Interviewer: The target is an excinuclease from Bacillales, possibly one domain of it: MNTRYKITRLNEQEEPMLTLEDLQQFFSTQSDFTYEDAFVSRNQEGVEMRIKGDFFMWHVDQVKVPFRFFDGELYVAISHPVIEEKMKEIAAALDAVYVEG

The starting design is a nanobody: ELQLVESGGGLVQAGGSLTVSCAASGRTGSDIVMGWSRQAPGKERELVAVIMFGGIIQYADTVKGRFTISRDNAKNTLYLQMNSLKPEDTAMYYCAAVDFDSGYQNYWGQGTQVTVSG

Predicted complex (target, then binder):
Amino acid sequence: MNTRYKITRLNEQEEPMLTLEDLQQFFSTQSDFTYEDAFVSRNQEGVEMRIKGDFFMWHVDQVKVPFRFFDGELYVAISHPVIEEKMKEIAAALDAVYVEG
Amino acid sequence: ELQLVESGGGLVQAGGSLTVSCAASGRTGSDIVMGWSRQAPGKERELVAVIMFGGIIQYADTVKGRFTISRDNAKNTLYLQMNSLKPEDTAMYYCAAVDFDSGYQNYWGQGTQVTVSG
Repeated sequence: MNTRYKITRLNEQEEPMLTLEDLQQFFSTQSDFTYEDAFVSRNQEGVEMRIKGDFFMWHVDQVKVPFRFFDGELYVAISHPVIEEKMKEIAAALDAVYVEG
Repeated sequence: ELQLVESGGGLVQAGGSLTVSCAASGRTGSDIVMGWSRQAPGKERELVAVIMFGGIIQYADTVKGRFTISRDNAKNTLYLQMNSLKPEDTAMYYCAAVDFDSGYQNYWGQGTQVTVSG
């Protein structure tokens, strides 16, 4: 069972404060990430699924793991312990917290 | 392997409502992103609605306020409630899923036709 997490920085009113501009600037310094304005996946027959959004794709081995920014928070699905460790590393670097959700 | 079967399509009058369903079998759980796309004749397939990580729901601008996506994990079924239908909504509606455990392989059903007459 995979667990979904979000990385968030809350102000005094518990409002999420991450911005796309801050994340674009931060991830521009992270050579193992690329920004994509859509998540794209293909099936065995070559048919594409394309989901528009703000995705910071972590390149690890031969896969891309999406970290999706939405409404002040950064989301990732934890399907492997190595992704969990990366999520914690990113949260710390952003001076942010992570919560299940 | 994940299999998707759509149902509930049909002919409906403009202004009407219709719900399409997608039964999923094989692999299930919260790590599978599911959504609906549609393809009208002569047009490219477009995303209509998706339930993403954290339960985030995203709609195409053309359906916001009229369509509602929902998922019943106990039944492994995805729904699209379509209200205030317009002739422009006429399309083959496809259920889609992405399995994040299998290298982000996507899966599509065979589609269910929705036809809106004016």

How does it sit?

Designer: All structures and outcomes here are computed predictions, and real binding may differ. Numbering runs sequentially along each chain. The binder lies mainly against the target's strands. Its CDR2 loop covers target I51, F55, R68 and Y75, CDR3 follows the stretch from target F39 to M49, and CDR1 meets the target's N-terminus.

Interviewer: What does the replacement Q58->W do in CDR2?

Designer: It comes out about level in the prediction, so the start remains the running best. Glutamine hydrogen-bonds to target R68 and the backbone of target K52, whereas tryptophan finds no lasting partner. The binder shifts, and new contacts, including a salt bridge from its D31 to target R68, may compensate.

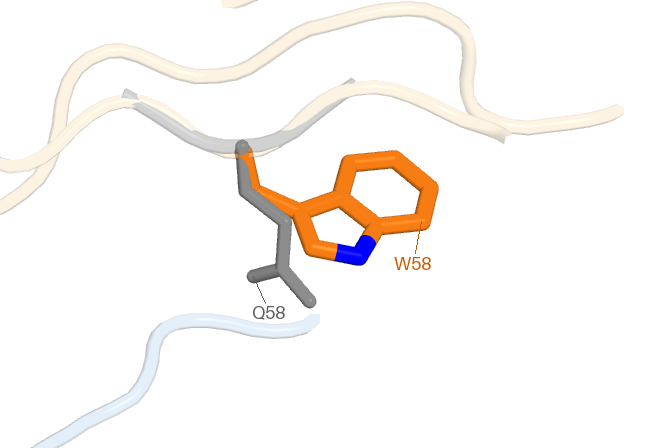
Q58->W with the poses overlaid, old side chain gray and new orange; target residues, otherwise blue, are too distant to appear. Here and below, any dashes link polar atoms that lie close in one sampled model; the text counts only contacts that most of the models share.

Interviewer: And D31->G, in CDR1?

Designer: The calculation has no real preference, and aspartate stays. Its hydrogen bond and packing with target N2 disappear, and glycine only grazes target R4 in a shifted pose. That bond seems dispensable.

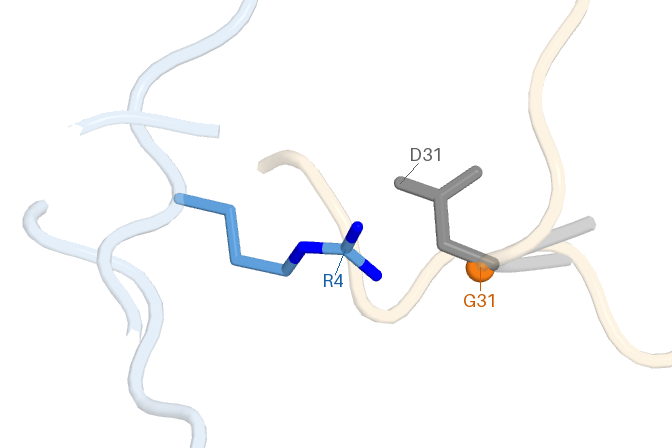
D31->G with the poses overlaid, beside target R4.

Interviewer: How does V98->Q fare in CDR3?

Designer: It is strongly disfavored by the calculation. Valine rests against target F39, S41 and M49, while the glutamine variant cannot be placed reliably. A longer, polar side chain probably suits this largely greasy patch poorly.

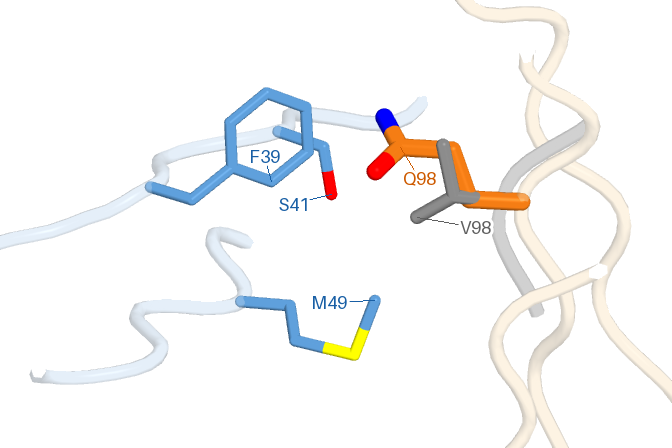
V98->Q with target F39, S41 and M49.

Interviewer: What about D101->S in the same loop?

Designer: That comes out behind in the prediction. Aspartate hydrogen-bonds to target N2, and with serine the binder's position becomes uncertain. Serine may lack the necessary reach or charge.

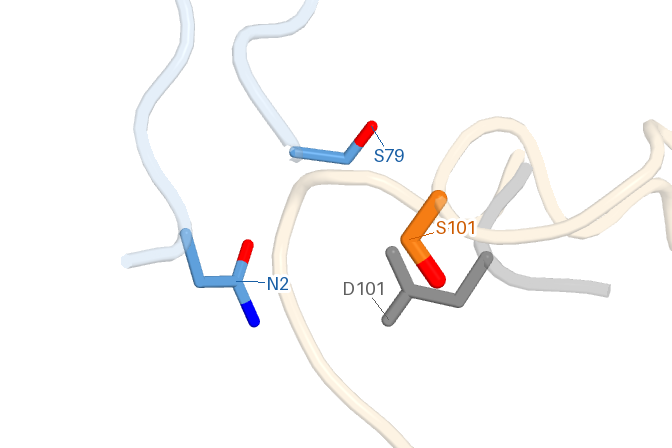
D101->S with target N2 and S79.

Interviewer: And I32->L in CDR1?

Designer: The prediction is essentially unchanged, so isoleucine stays. Both isomers merely brush target R4, and the loss of contact between binder F100 and target F39 brings no evident penalty.

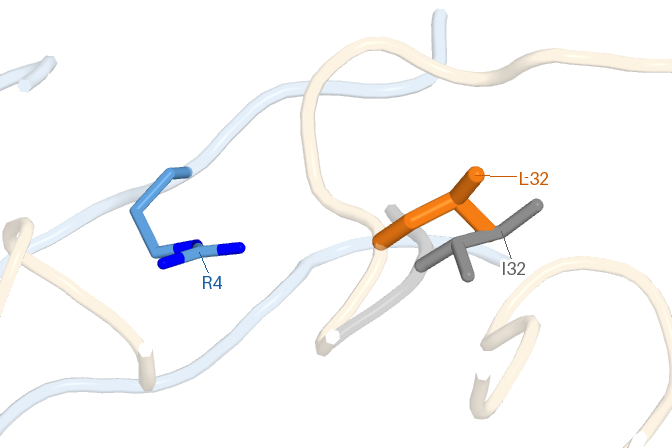
I32->L beside target R4.

Interviewer: What happens with F53->L in CDR2?

Designer: The calculation disfavors it. Phenylalanine lies against target R4, P66, Y75 and A77, and leucine yields no dependable pose. A broad, flat ring presumably covers that surface better than a branched chain.

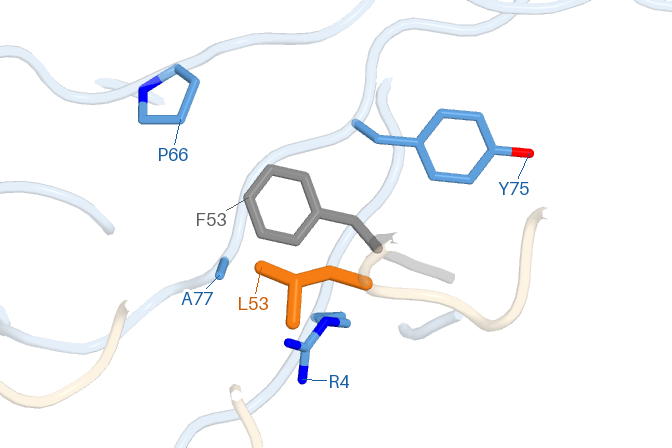
F53->L overlaid on the earlier pose, with target R4, P66, Y75 and A77.

Interviewer: The next step is N106->Q, in CDR3.

Designer: It roughly ties with the running best and is not kept. Asparagine hydrogen-bonds to the target backbone at S41, N43 and V47. Glutamine, one carbon longer, bonds only to S41. The binder shifts, and fresh contacts, such as its V33 against target I51, may offset the loss.

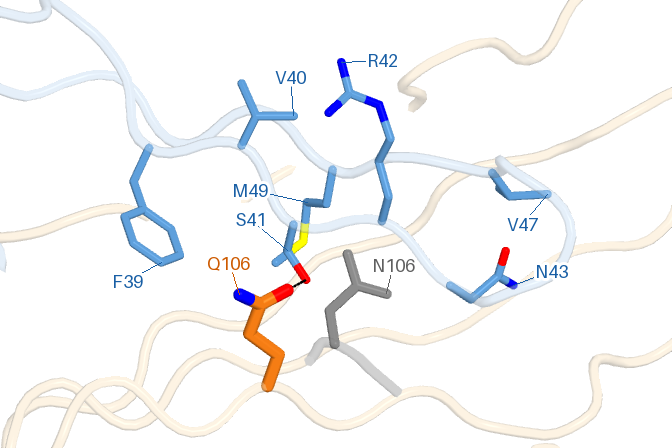
N106->Q with target S41, R42, N43 and V47.

Interviewer: What about G29->F in CDR1?

Designer: This comes out ahead in the prediction and becomes the running best. Neither residue holds a steady contact with the target, so there is no direct explanation. Elsewhere, binder F53 gains target R68, and binder F100 trades target F39 and P66 for A77. Replacing a flexible glycine may change how the loops settle.

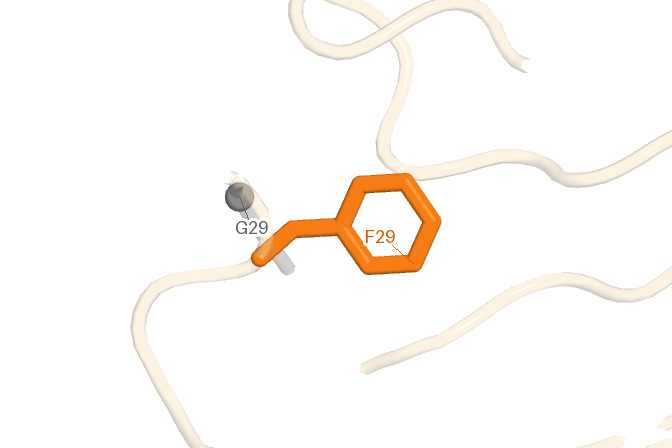
G29->F, with no target residue near enough to show.

Interviewer: On that background, what does Q58->E do?

Designer: It falls far behind in the prediction, with no trustworthy pose. Glutamate cannot donate a hydrogen bond as glutamine probably does to the backbone of target K52. Tryptophan was tolerated earlier without that bond, however, so the trouble may be the negative charge, even with target R68 nearby.

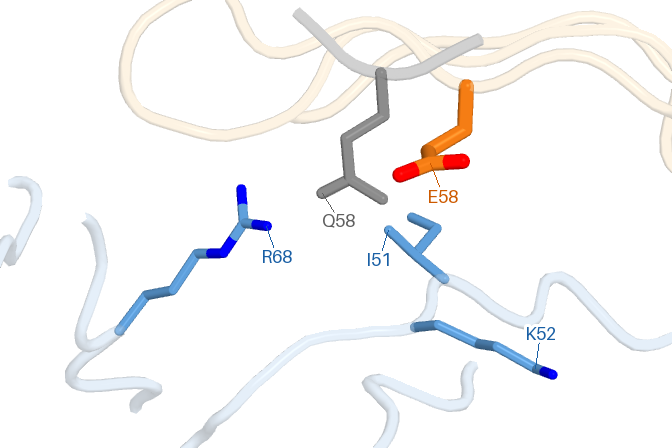
Q58->E with target I51, K52 and R68.

Interviewer: And G54->E, also in CDR2?

Designer: It is disfavored by the calculation. Glycine sits just within reach of target R4, Y75 and G101, and glutamate leaves the placement unresolved. There may be little room for a side chain.

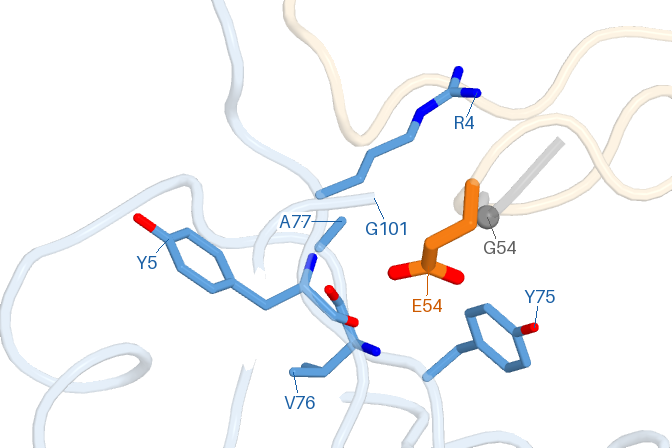
G54->E overlaid on the earlier pose, with target R4, Y75 and G101.

Interviewer: How about nearby I56->L?

Designer: The calculation disfavors it heavily. Isoleucine nestles against target R68, F70 and Y75, but leucine gives no reliable arrangement. As both are hydrophobic and equal in size, the position of the branch likely matters.

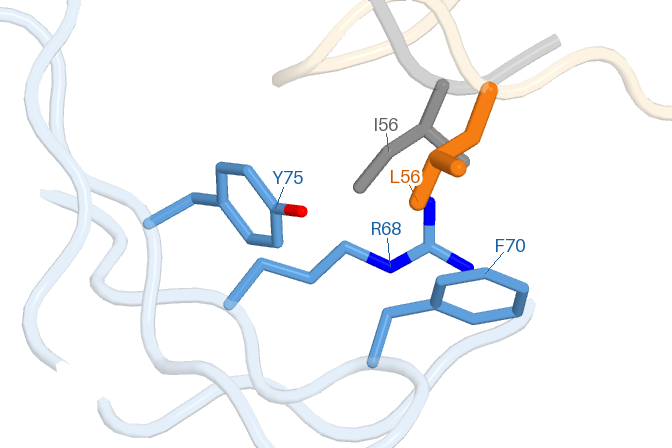
I56->L with target R68, F70 and Y75.

Interviewer: What does G54->L give?

Designer: A design far behind in the prediction. Glycine's light contacts with target R4, Y75 and G101 give way to an uncertain pose. With charged and greasy replacements both losing, tight space or a backbone shape that needs glycine seems plausible.

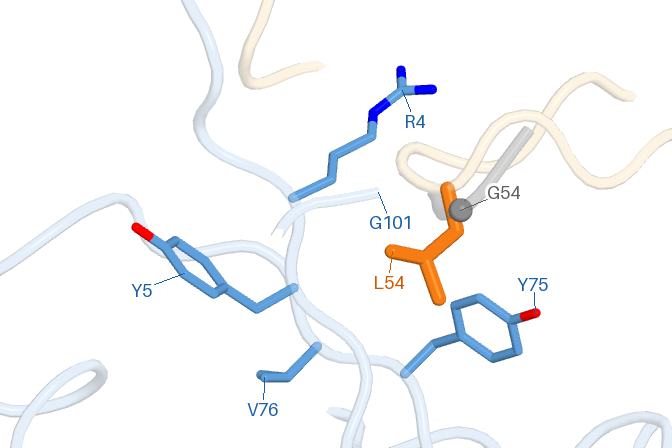
G54->L overlaid on the earlier pose, with target R4, Y75 and G101.

Interviewer: Back in CDR1, what about D31->I?

Designer: It is strongly favored by the calculation and joins F29 in the running best. Aspartate by now leans on target T3, while isoleucine only skims target N2. Elsewhere, binder V33 gains target I51 and binder V98 gains target S41, though binder N106 loses some packing. Since glycine made no difference earlier, removing the charge is probably not the whole reason. Isoleucine may help shape the loop.

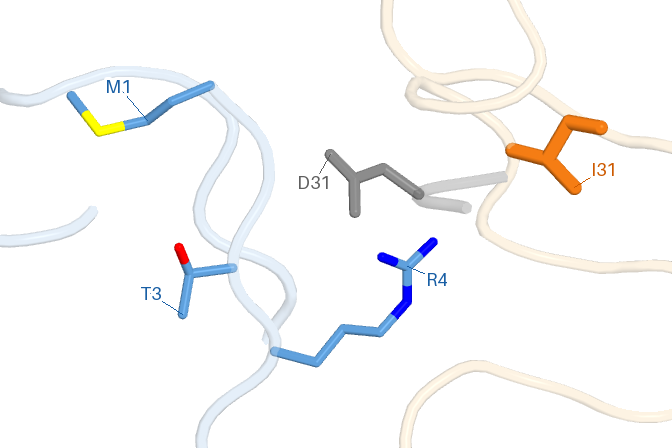
D31->I with target M1, T3 and R4.

Interviewer: And F53->S in CDR2?

Designer: This step comes out behind in the prediction. Serine makes a hydrogen bond to target N2 but gives up the ring's packing against target R4, P66, R68 and Y75 through A77. The bond apparently cannot repay that lost surface.

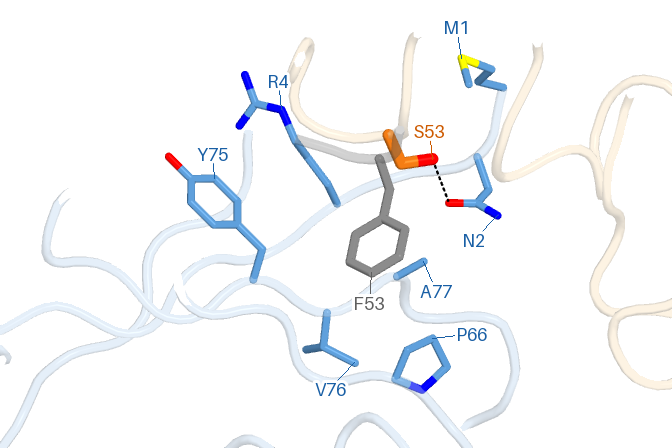
F53->S with target N2, R4, P66 and Y75.

Interviewer: Next door, what does M52->N do?

Designer: The prediction puts it far behind. Methionine now touches target F39, F55 and R68, and with asparagine no convincing pose emerges. Those aromatic rings likely prefer a flexible, nonpolar neighbor to a short amide.

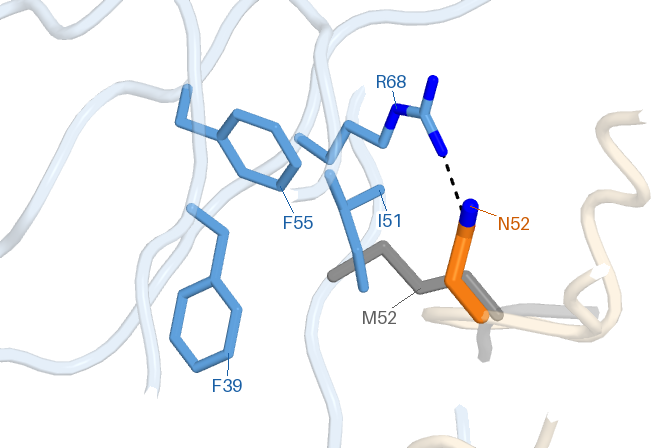
M52->N with target F39, I51, F55 and R68.

Interviewer: How does Y104->N fare in CDR3?

Designer: The calculation favors it, making it the running best. Asparagine gives up tyrosine's packing against target V63 and P66, keeps the contact with target F39 and the backbone bond to target S41, and adds a hydrogen bond to the backbone of target K64. Binder F100 also gains target V65 and I83. Either gain could contribute.

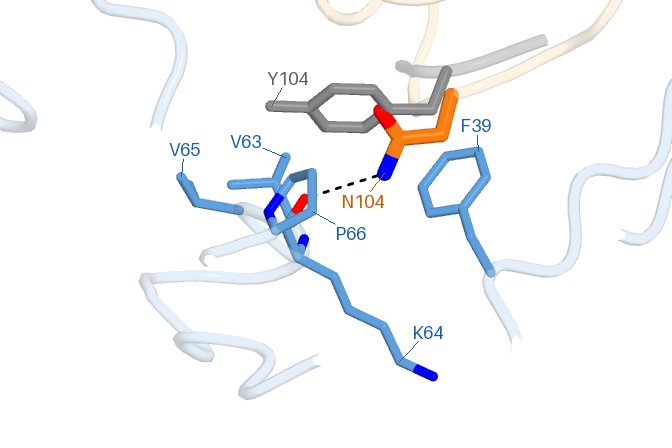
Y104->N with target F39, V63, K64 and P66.

Interviewer: And N104->V at that same position?

Designer: Valine comes out behind in the prediction, so asparagine stays. The hydrogen bonds at this position vanish, leaving only glancing contact with target S41 and R42. Valine has no polar side-chain group to offer the target backbone, which may explain the result.

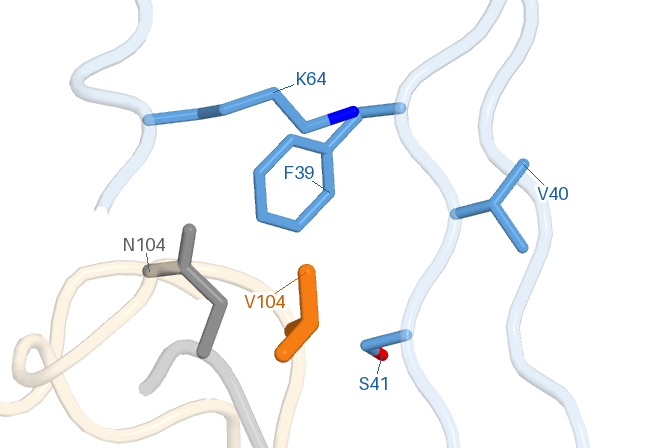
N104->V with target F39, S41 and K64.

Interviewer: Which design is best overall?

Designer: The one carrying G29->F, D31->I and Y104->N, which is far ahead of the start in the prediction and has a confidently modelled interface: ELQLVESGGGLVQAGGSLTVSCAASGRTFSIIVMGWSRQAPGKERELVAVIMFGGIIQYADTVKGRFTISRDNAKNTLYLQMNSLKPEDTAMYYCAAVDFDSGNQNYWGQGTQVTVSG

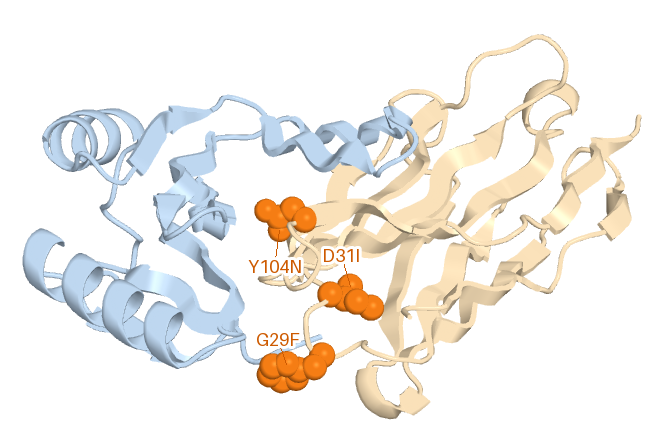
The final complex, target pale blue and binder pale orange, with the side chains changed from the start as orange spheres.

Interviewer: So what does this target want from a binder?

Designer: The predictions favor well-fitted hydrophobic side chains over its strands: an aromatic ring at binder position 53, methionine at 52, isoleucine at 56 and compact valine at 98. Around these, they favor hydrogen-bonding groups, with binder Q58, N104 and N106 reaching the target backbone and binder D101 now reaching target H80, although 58 and 106 each tolerate an alternative. In CDR1 they prefer isoleucine at 31 and phenylalanine at 29, which ends up against target N2, though contacts explain these preferences poorly.

They argue against polar replacements at binder positions 52 and 98, smaller residues at 53, leucine at 56, glutamate at 58, serine at 101, valine at 104, and added bulk in place of glycine at 54.